# A helical minibinder against the sulfur carrier protein ThiS

The starting design is an 89-residue minibinder that lays its second and third helices across the strands and neighbouring loops of its target, the bacterial sulfur carrier protein ThiS. Structures and outcomes alike are computed here: a prediction, not an assay, decides each verdict.

Target sequence: MTVNGDPRDVPADCTVATVVAEAGVAPDERGVAVAVDGDVVPRSRWAATPLNPEARVEVLRATAGG

Starting design: SMTERRIEELEKEGRELANALFEELEKNGVPAEGAPKKGVDDFNEAAALIDDATGKADEDPDLSQEAKAKIMELARKFFETIAELQRLQ

In silico complex, binder last:
């Protein structure tokens, strides 16, 4: 699995929500999008979207680094 | 410079994508409270609105899969654009 191009191990029960939290996104933070293999996963589905060892995850934030 | 031109291109593209997305949301009755009437001027505000709106669109049982897919594609392009813009600034 990659997150923003960086290799990551896939922990047990890893979901999009897991990756978002590890990226430092606050639970109430807005202006964040996640794409898995090029497809946006809406915020409402983050906790219910499992990630496999081959997933390419992109976490896109309007306020990151700013 | 080339970087300055790239920033201007990304800003123009970001405004166009956000405006297109807000138009698509309005056409499909998906709420985007606070959407700018005169076009997008603040990308952080637009990003927050688009984040909320994509969640609402996904949960909307009356929205066609085609409409959902278009909304999600515009959102992806918008967020990719502003992420690149932030990397250059």
């Amino acid at each position: 699995m990659t997150v923003n191009g960086d290799p990551r191990d896939v922990p047990a029960d890893c979901t999009v929500a897991t990756v978002v939290a590890e990226a430092g996104v606050a639970p109430d933070e807005r202006g964040v999008a996640v794409a898995v293999d090029g497809d946006v996963v809406p915020r409402s589905r983050w906790a219910a979207t499992p990630l496999n060892p081959e997933a390419r995850v992109e976490v896109l934030r309007a306020t990151a680094g700013g | 410079s080339m970087t300055e031109r790239r920033i201007e291109e990304l800003e123009k593209e970001g405004r166009e994508l956000a405006n297109a997305l807000f138009e698509e949301l309005e056409k499909n009755g998906v709420p985007a409270e606070g959407a700018p009437k005169k076009g997008v001027d603040d990308f952080n505000e637009a990003a927050a609105l688009i984040d909320d709106a994509t969640g609402k669109a996904d949960e909307d049982p009356d929205l066609s899969q085609e409409a959902k897919a278009k909304i999600m594609e515009l959102a992806r392009k918008f967020f990719e654009t502003i992420a690149e813009l932030q990397r250059l600034q």

Helix 2 supplies most of the polar contacts. Its D51 hydrogen-bonds to the backbone of target G31 and V32 and pairs with target R43, while its D58 meets target P42, S44 and R45. From helix 3, F79 rests against target G31, V32, A33 and L60, and I82 and Q86 reach A62 in the target's C-terminal tail. Each trial mutates the best design so far, which we call the baseline.

## The two contact helices

Trial 1 combines A48->R and D58->F. Binder A48 only grazes target R30 and G31, whereas D58 lies against target P42, hydrogen-bonds to S44 and forms a salt bridge with R45. Against the target, the pair makes for a worse predicted binder. The new arginine leans on target R30, and the phenylalanine touches P42 and R45 but makes neither polar bond. Losing the aspartate is a plausible cause, though so is placing one arginine beside another, and this trial cannot separate them.

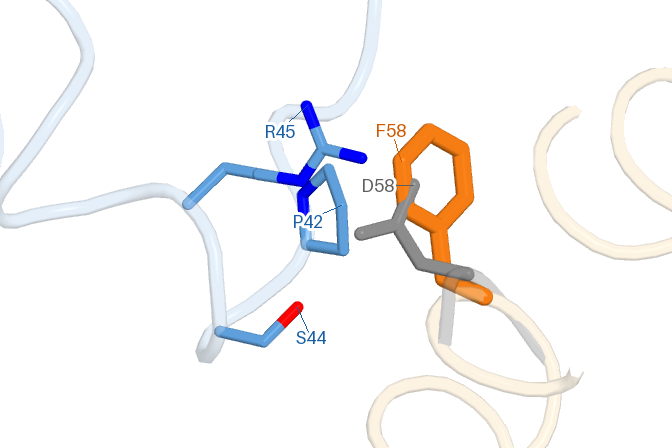
D58->F near target P42, S44 and R45, with the old side chain in gray, the new one in orange and target residues in blue. Only one of the repeated predictions is pictured each time, with dashes for its possible hydrogen bonds; the description keeps to bonds found in a majority of the models.

Trial 2 makes I82->V, trimming a helix 3 side chain that sits against target A62. The computed verdict is that the mutation is inconsequential, and the baseline stays. Valine still reaches A62, so the extra carbon of isoleucine seems to add little in this pose.

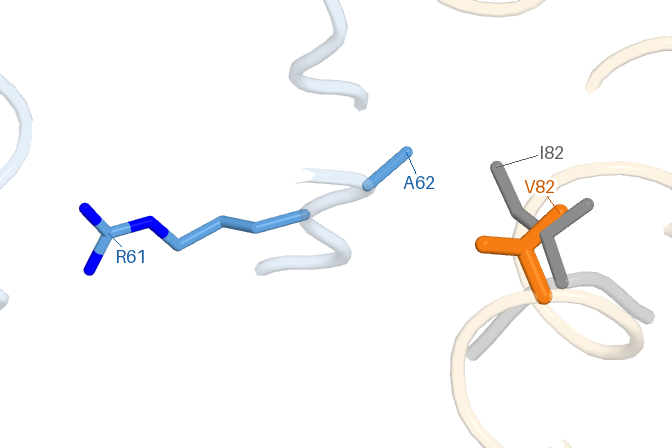
I82->V beside target R61 and A62.

Trial 3 tries D58->E, lengthening the acid that meets target P42, S44 and R45. Predicted binding under this mutation is impaired. The variant cannot be placed reliably on the target, so there are no new contacts to interpret. Since the charge is unchanged, the reach of the side chain probably matters.

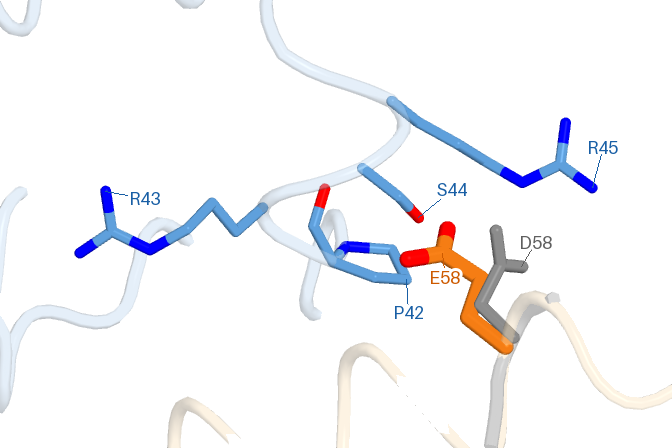
D58->E with target P42, R43, S44 and R45, the variant overlaid on the earlier design's pose.

Trial 4 applies the same lengthening further up helix 2, with D51->E. The aspartate touches target R30 and G31, bonds to the backbone of G31 and V32, and pairs with R43. The model suggests that this leaves affinity higher than before, and the variant becomes the baseline. Glutamate keeps both backbone bonds and the salt bridge, and now rests against target V32. Its length may suit the span between that backbone and R43, even though binder D58 loses its bond to target S44, and binder E59 and M72 come away from target S44 and P42.

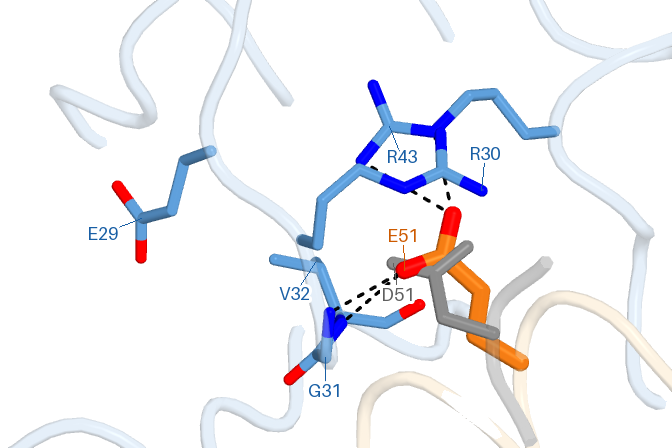
D51->E among target E29, R30, G31, V32 and R43.

## Around target P42 and the start of helix 3

Trial 5 makes T54->V, swapping a hydroxyl for a methyl on a residue that just brushes target P42. According to the prediction, this variant binds about as well as the baseline, and it is not kept. Valine settles against P42 and binder A83 gains target L60, but binder M72 loses target V40. These small nonpolar changes may simply cancel.

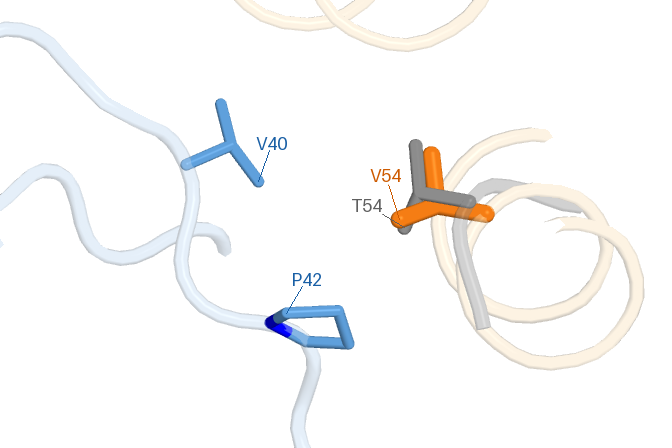
T54->V next to target V40 and P42.

Trial 6 makes K68->R at a helix 3 position that has no persistent contact with the target. With it, the modelled binder appears to hold on just as tightly, so the baseline stands. Arginine finds no lasting partner either, which presumably leaves the target indifferent to the exchange of one positive charge for another.

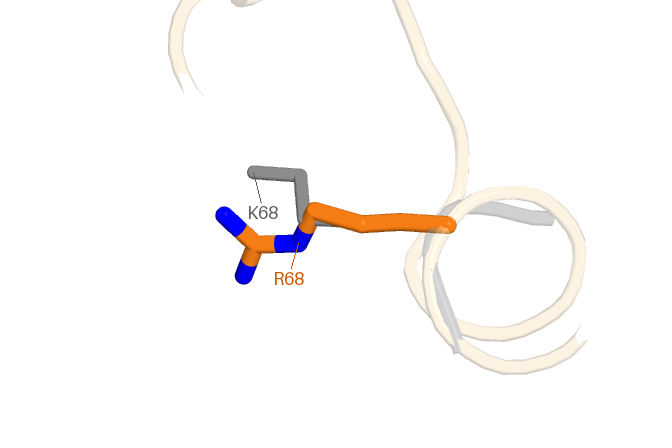
K68->R, with no target residue near enough to draw.

Trial 7 returns to D58->E, now with E51 in place. In this baseline the aspartate touches target P42 and forms its salt bridge with R45. The mutation makes for a worse binder in the prediction. This time a pose is available: glutamate retains both P42 and the salt bridge, while binder N44 gains target A62 and binder M72 loses target V40. A salt bridge alone is apparently not enough, and the longer acid may make it at some cost to the surrounding fit.

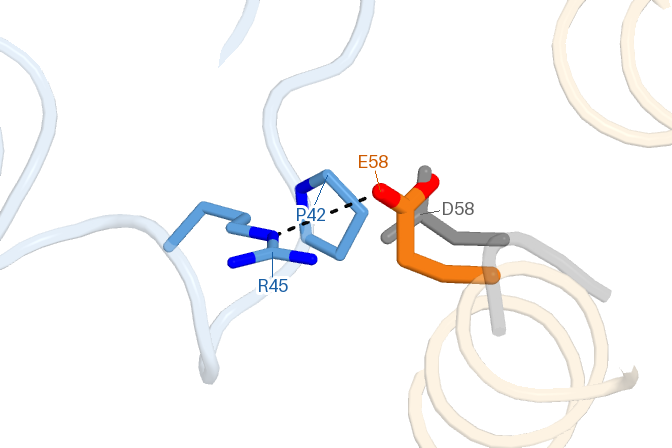
D58->E facing target P42 and R45.

## The target's tail and the start of helix 2

Trial 8 makes Q86->R near the end of helix 3, where the glutamine now touches target A64. The computed verdict on this variant is beneficial, and R86 is carried forward. Arginine runs along target A62, T63 and A64 and hydrogen-bonds to the backbone of A62. Binder A83 also meets target L60, while binder A47 eases away from target G31. A long side chain tipped with hydrogen-bond donors probably suits this tail, whose small residues leave the backbone accessible.

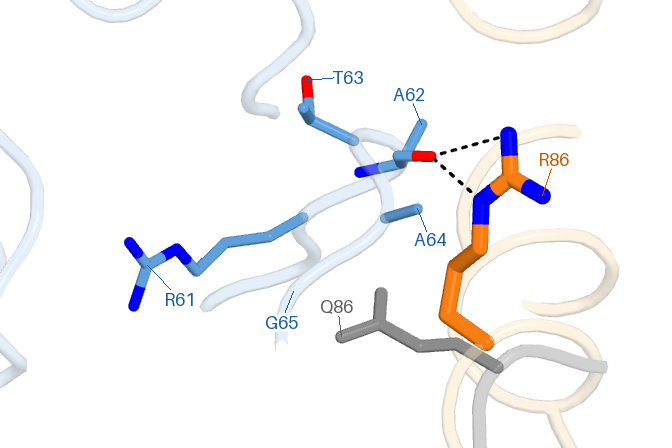
Q86->R alongside target R61, A62, T63, A64 and G65.

Trial 9 makes A47->R, where the alanine has only glancing contact with target G31 and A62. Binding under this mutation is predicted to be severely impaired. No trustworthy pose emerges, so contacts cannot supply the reason. One possibility is that arginine is too large for the space between the target's G31 loop and its tail.

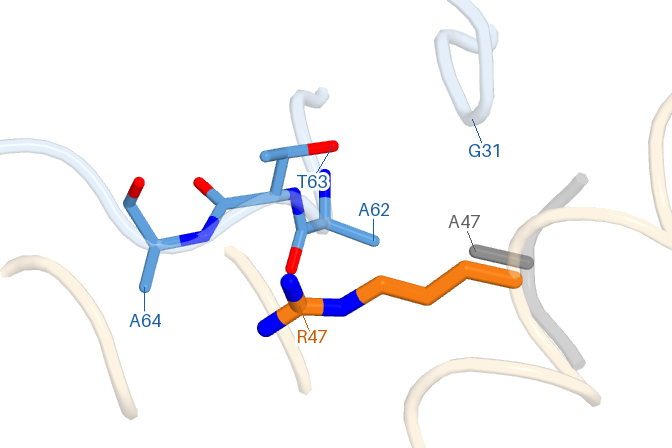
A47->R with target G31, A62, T63 and A64, the variant overlaid on the earlier design's pose.

Trial 10 pairs A47->P with D52->M. The alanine again only skims target G31 and A62, and binder D52 has no regular target partner. The model suggests that the pair leaves affinity far lower than before. Proline touches target A62 and methionine makes no lasting contact, while binder R86 gains a bond to the backbone of target T63 and binder A83 loses target L60. These modest changes do not explain so large a drop, and neither mutation can be singled out.

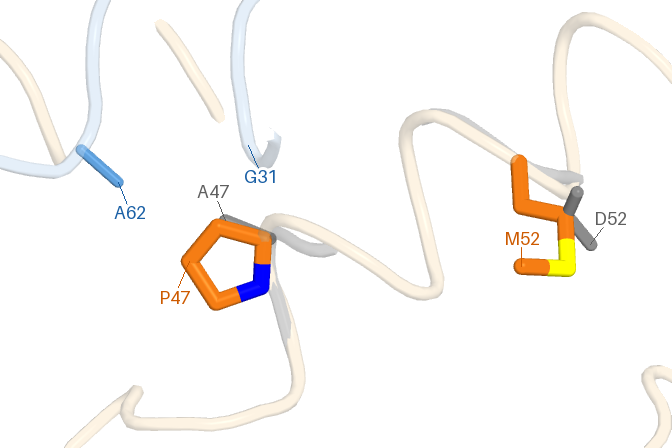
A47->P and D52->M, shown with target G31 and A62.

Trial 11 pairs A47->P with D60->N, changing that same lightly engaged alanine and a binder loop residue with no consistent target contact. According to the prediction, this variant binds far better than the baseline, and both mutations are kept. The binder shifts on the target, and proline nestles among target V32, L60, R61 and A62. Binder N44 now hydrogen-bonds to target T63, including backbone to backbone, and binder I50 meets target A33. In exchange, binder E51 lets go of target V32, and binder M72 of target V40.

A compact, rigid ring near the start of a helix plausibly suits this largely nonpolar niche. Yet proline is also present in trial 10, so the outcome depends on its companion mutation. D52->M may be harmful, D60->N may help indirectly despite making no stable contact, or both. The credit belongs to the pair.

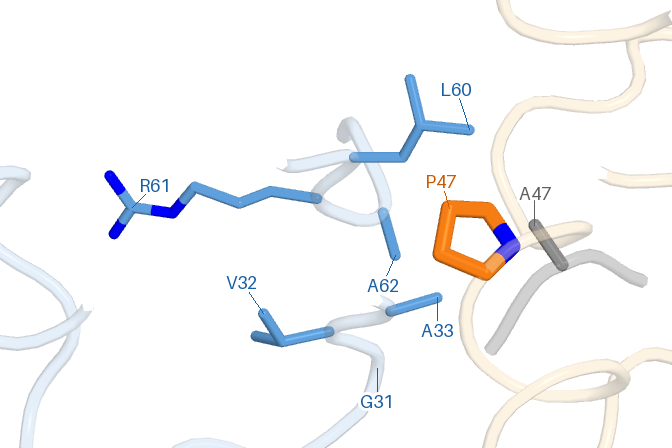
A47->P among target G31, V32, A33, L60, R61 and A62, the old binder overlaid on the new pose.

## Helix 3 over the target's last strand

Trial 12 reverses a charge with E80->K, at a glutamate that only grazes target G38. With it, the modelled binder appears to bind much less tightly. Lysine does form a salt bridge with target E58 and touches target L60, but the pose moves: binder N44 loses its bonds to target T63, and binder P47 loses L60. The new ion pair seems a poor trade for that hold on the tail.

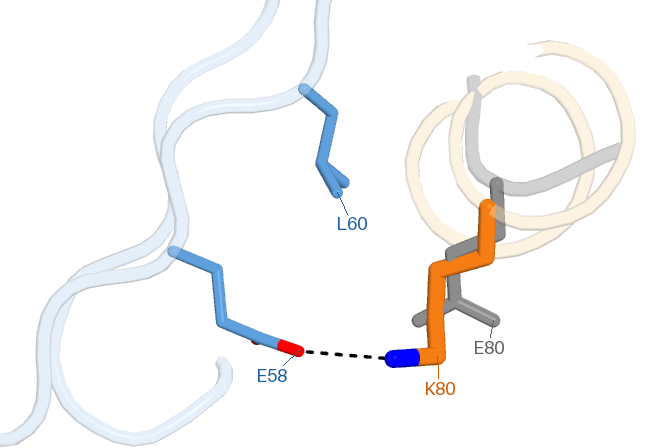
E80->K near target E58 and L60, the old binder overlaid on the new pose.

Trial 13 makes I82->F, enlarging a side chain that now rests on target L60. Against the target, this makes for a far worse predicted binder. The ring lies against target A62 instead, the binder shifts, and its N44 and P47 lose the same contacts as in trial 12. New polar contacts, including a salt bridge from binder D52 to target R30, do not compensate. Valine is tolerated here in the earlier pose, so excess bulk is the likely problem.

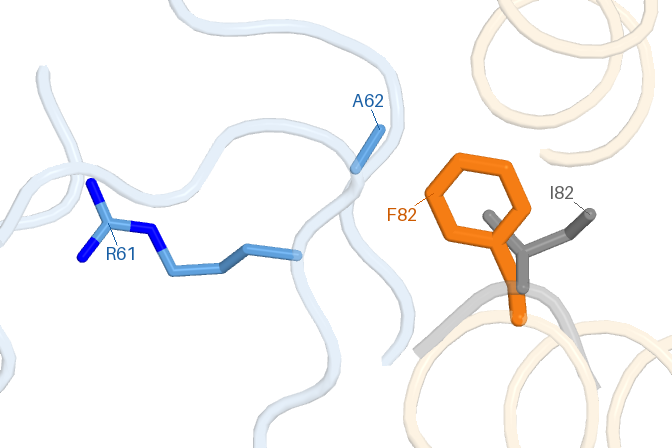
I82->F beside target R61 and A62, the old binder overlaid on the new pose.

## The scaffold and the rim of the interface

Trial 14 combines E11->K in helix 1 with K37->L in a binder loop, where neither original residue keeps contact with the target. The computed verdict is strongly detrimental. The new residues also make no lasting contact, and the only loss is the packing of binder E51 against target R30. That hardly explains the result; an effect on the binder's own fold is possible, from either mutation or both.

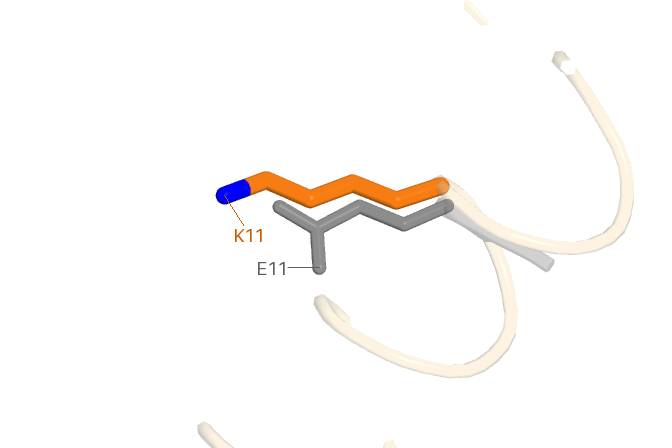
E11->K, the old binder overlaid on the new pose, with no target residue near enough to draw.

Trial 15 makes A75->P in helix 3, where the alanine lightly brushes target V40. Predicted binding under this mutation is greatly impaired. Proline touches V40 just as lightly and binder E51 regains target V32, so the contacts reveal little. The likelier cause is the backbone: proline lacks the amide hydrogen that the middle of a helix needs, and it may distort the turn leading to binder F79.

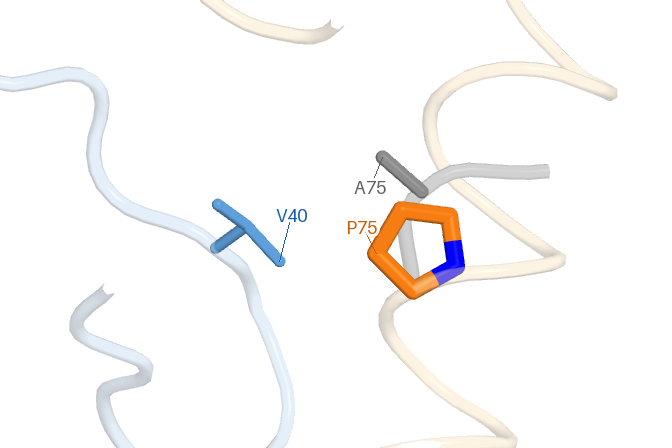
A75->P next to target V40.

Trial 16 makes R86->I, replacing an arginine that in this baseline hydrogen-bonds to the backbone of target R61. The model suggests that this leaves affinity far lower than before. Isoleucine lies along target A62, T63 and A64, but its side chain cannot donate a hydrogen bond. The pose shifts, again parting binder N44 from target T63 and binder P47 from target L60. The arginine's bond may therefore help keep the tail in register.

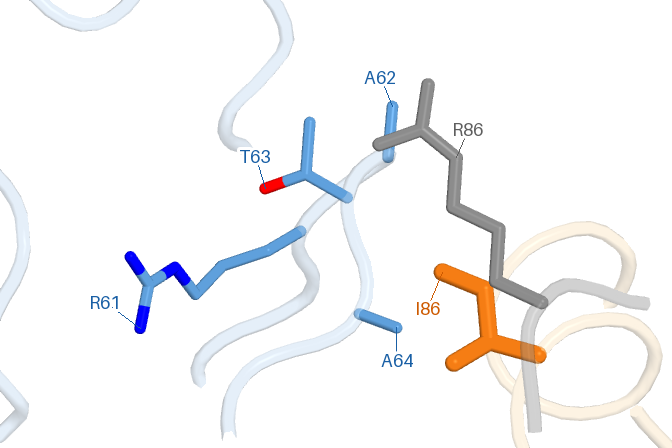
R86->I along target R61, A62, T63 and A64, the old binder overlaid on the new pose.

## The whole interface

The best design is the one from trial 11, which carries A47->P, D51->E, D60->N and Q86->R. It is predicted to bind far better than the starting design, and its interface is modelled with confidence.

Final design: SMTERRIEELEKEGRELANALFEELEKNGVPAEGAPKKGVDDFNEAPALIEDATGKADENPDLSQEAKAKIMELARKFFETIAELRRLQ

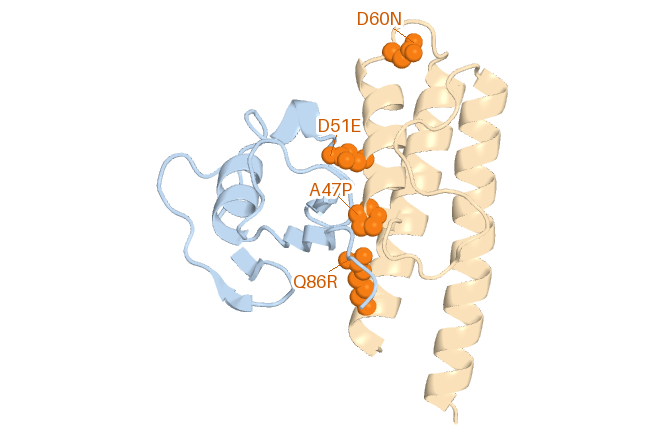
The final complex, with the target in pale blue, the binder in pale orange and the side chains that differ from the start as orange spheres.

The predictions favor a nonpolar centre with polar anchors on either side. In the centre, binder F79 covers target A33, V34, A35, V40, E58 and L60, supported by binder I50, T54, I82 and A83. F79 is never mutated, so its importance is inferred from contacts alone. Position 82 appears to suit a modest branched side chain, and position 54 tolerates threonine or valine in the earlier pose.

On one side, the target's arginines favor acids of particular lengths: glutamate at binder position 51, reaching target R30, R43 and the G31 backbone, and aspartate at 58, meeting target S44 and R45. On the other, the tail and the end of the last strand favor hydrogen bonds to their backbone, supplied by binder N44 and R86. The binder's compact P47 sits alongside, though its predicted benefit is seen only together with D60->N.

The predictions argue against arginine at binder position 47, a longer side chain at 58, an aromatic ring at 82, a nonpolar replacement at 86 and proline in the middle of helix 3. Nor are positions away from the interface automatically safe. Above all, they favor preserving the hold of binder N44 on target T63 and binder P47 on target L60, since every variant that gives it up fares far worse, even with a new salt bridge in return.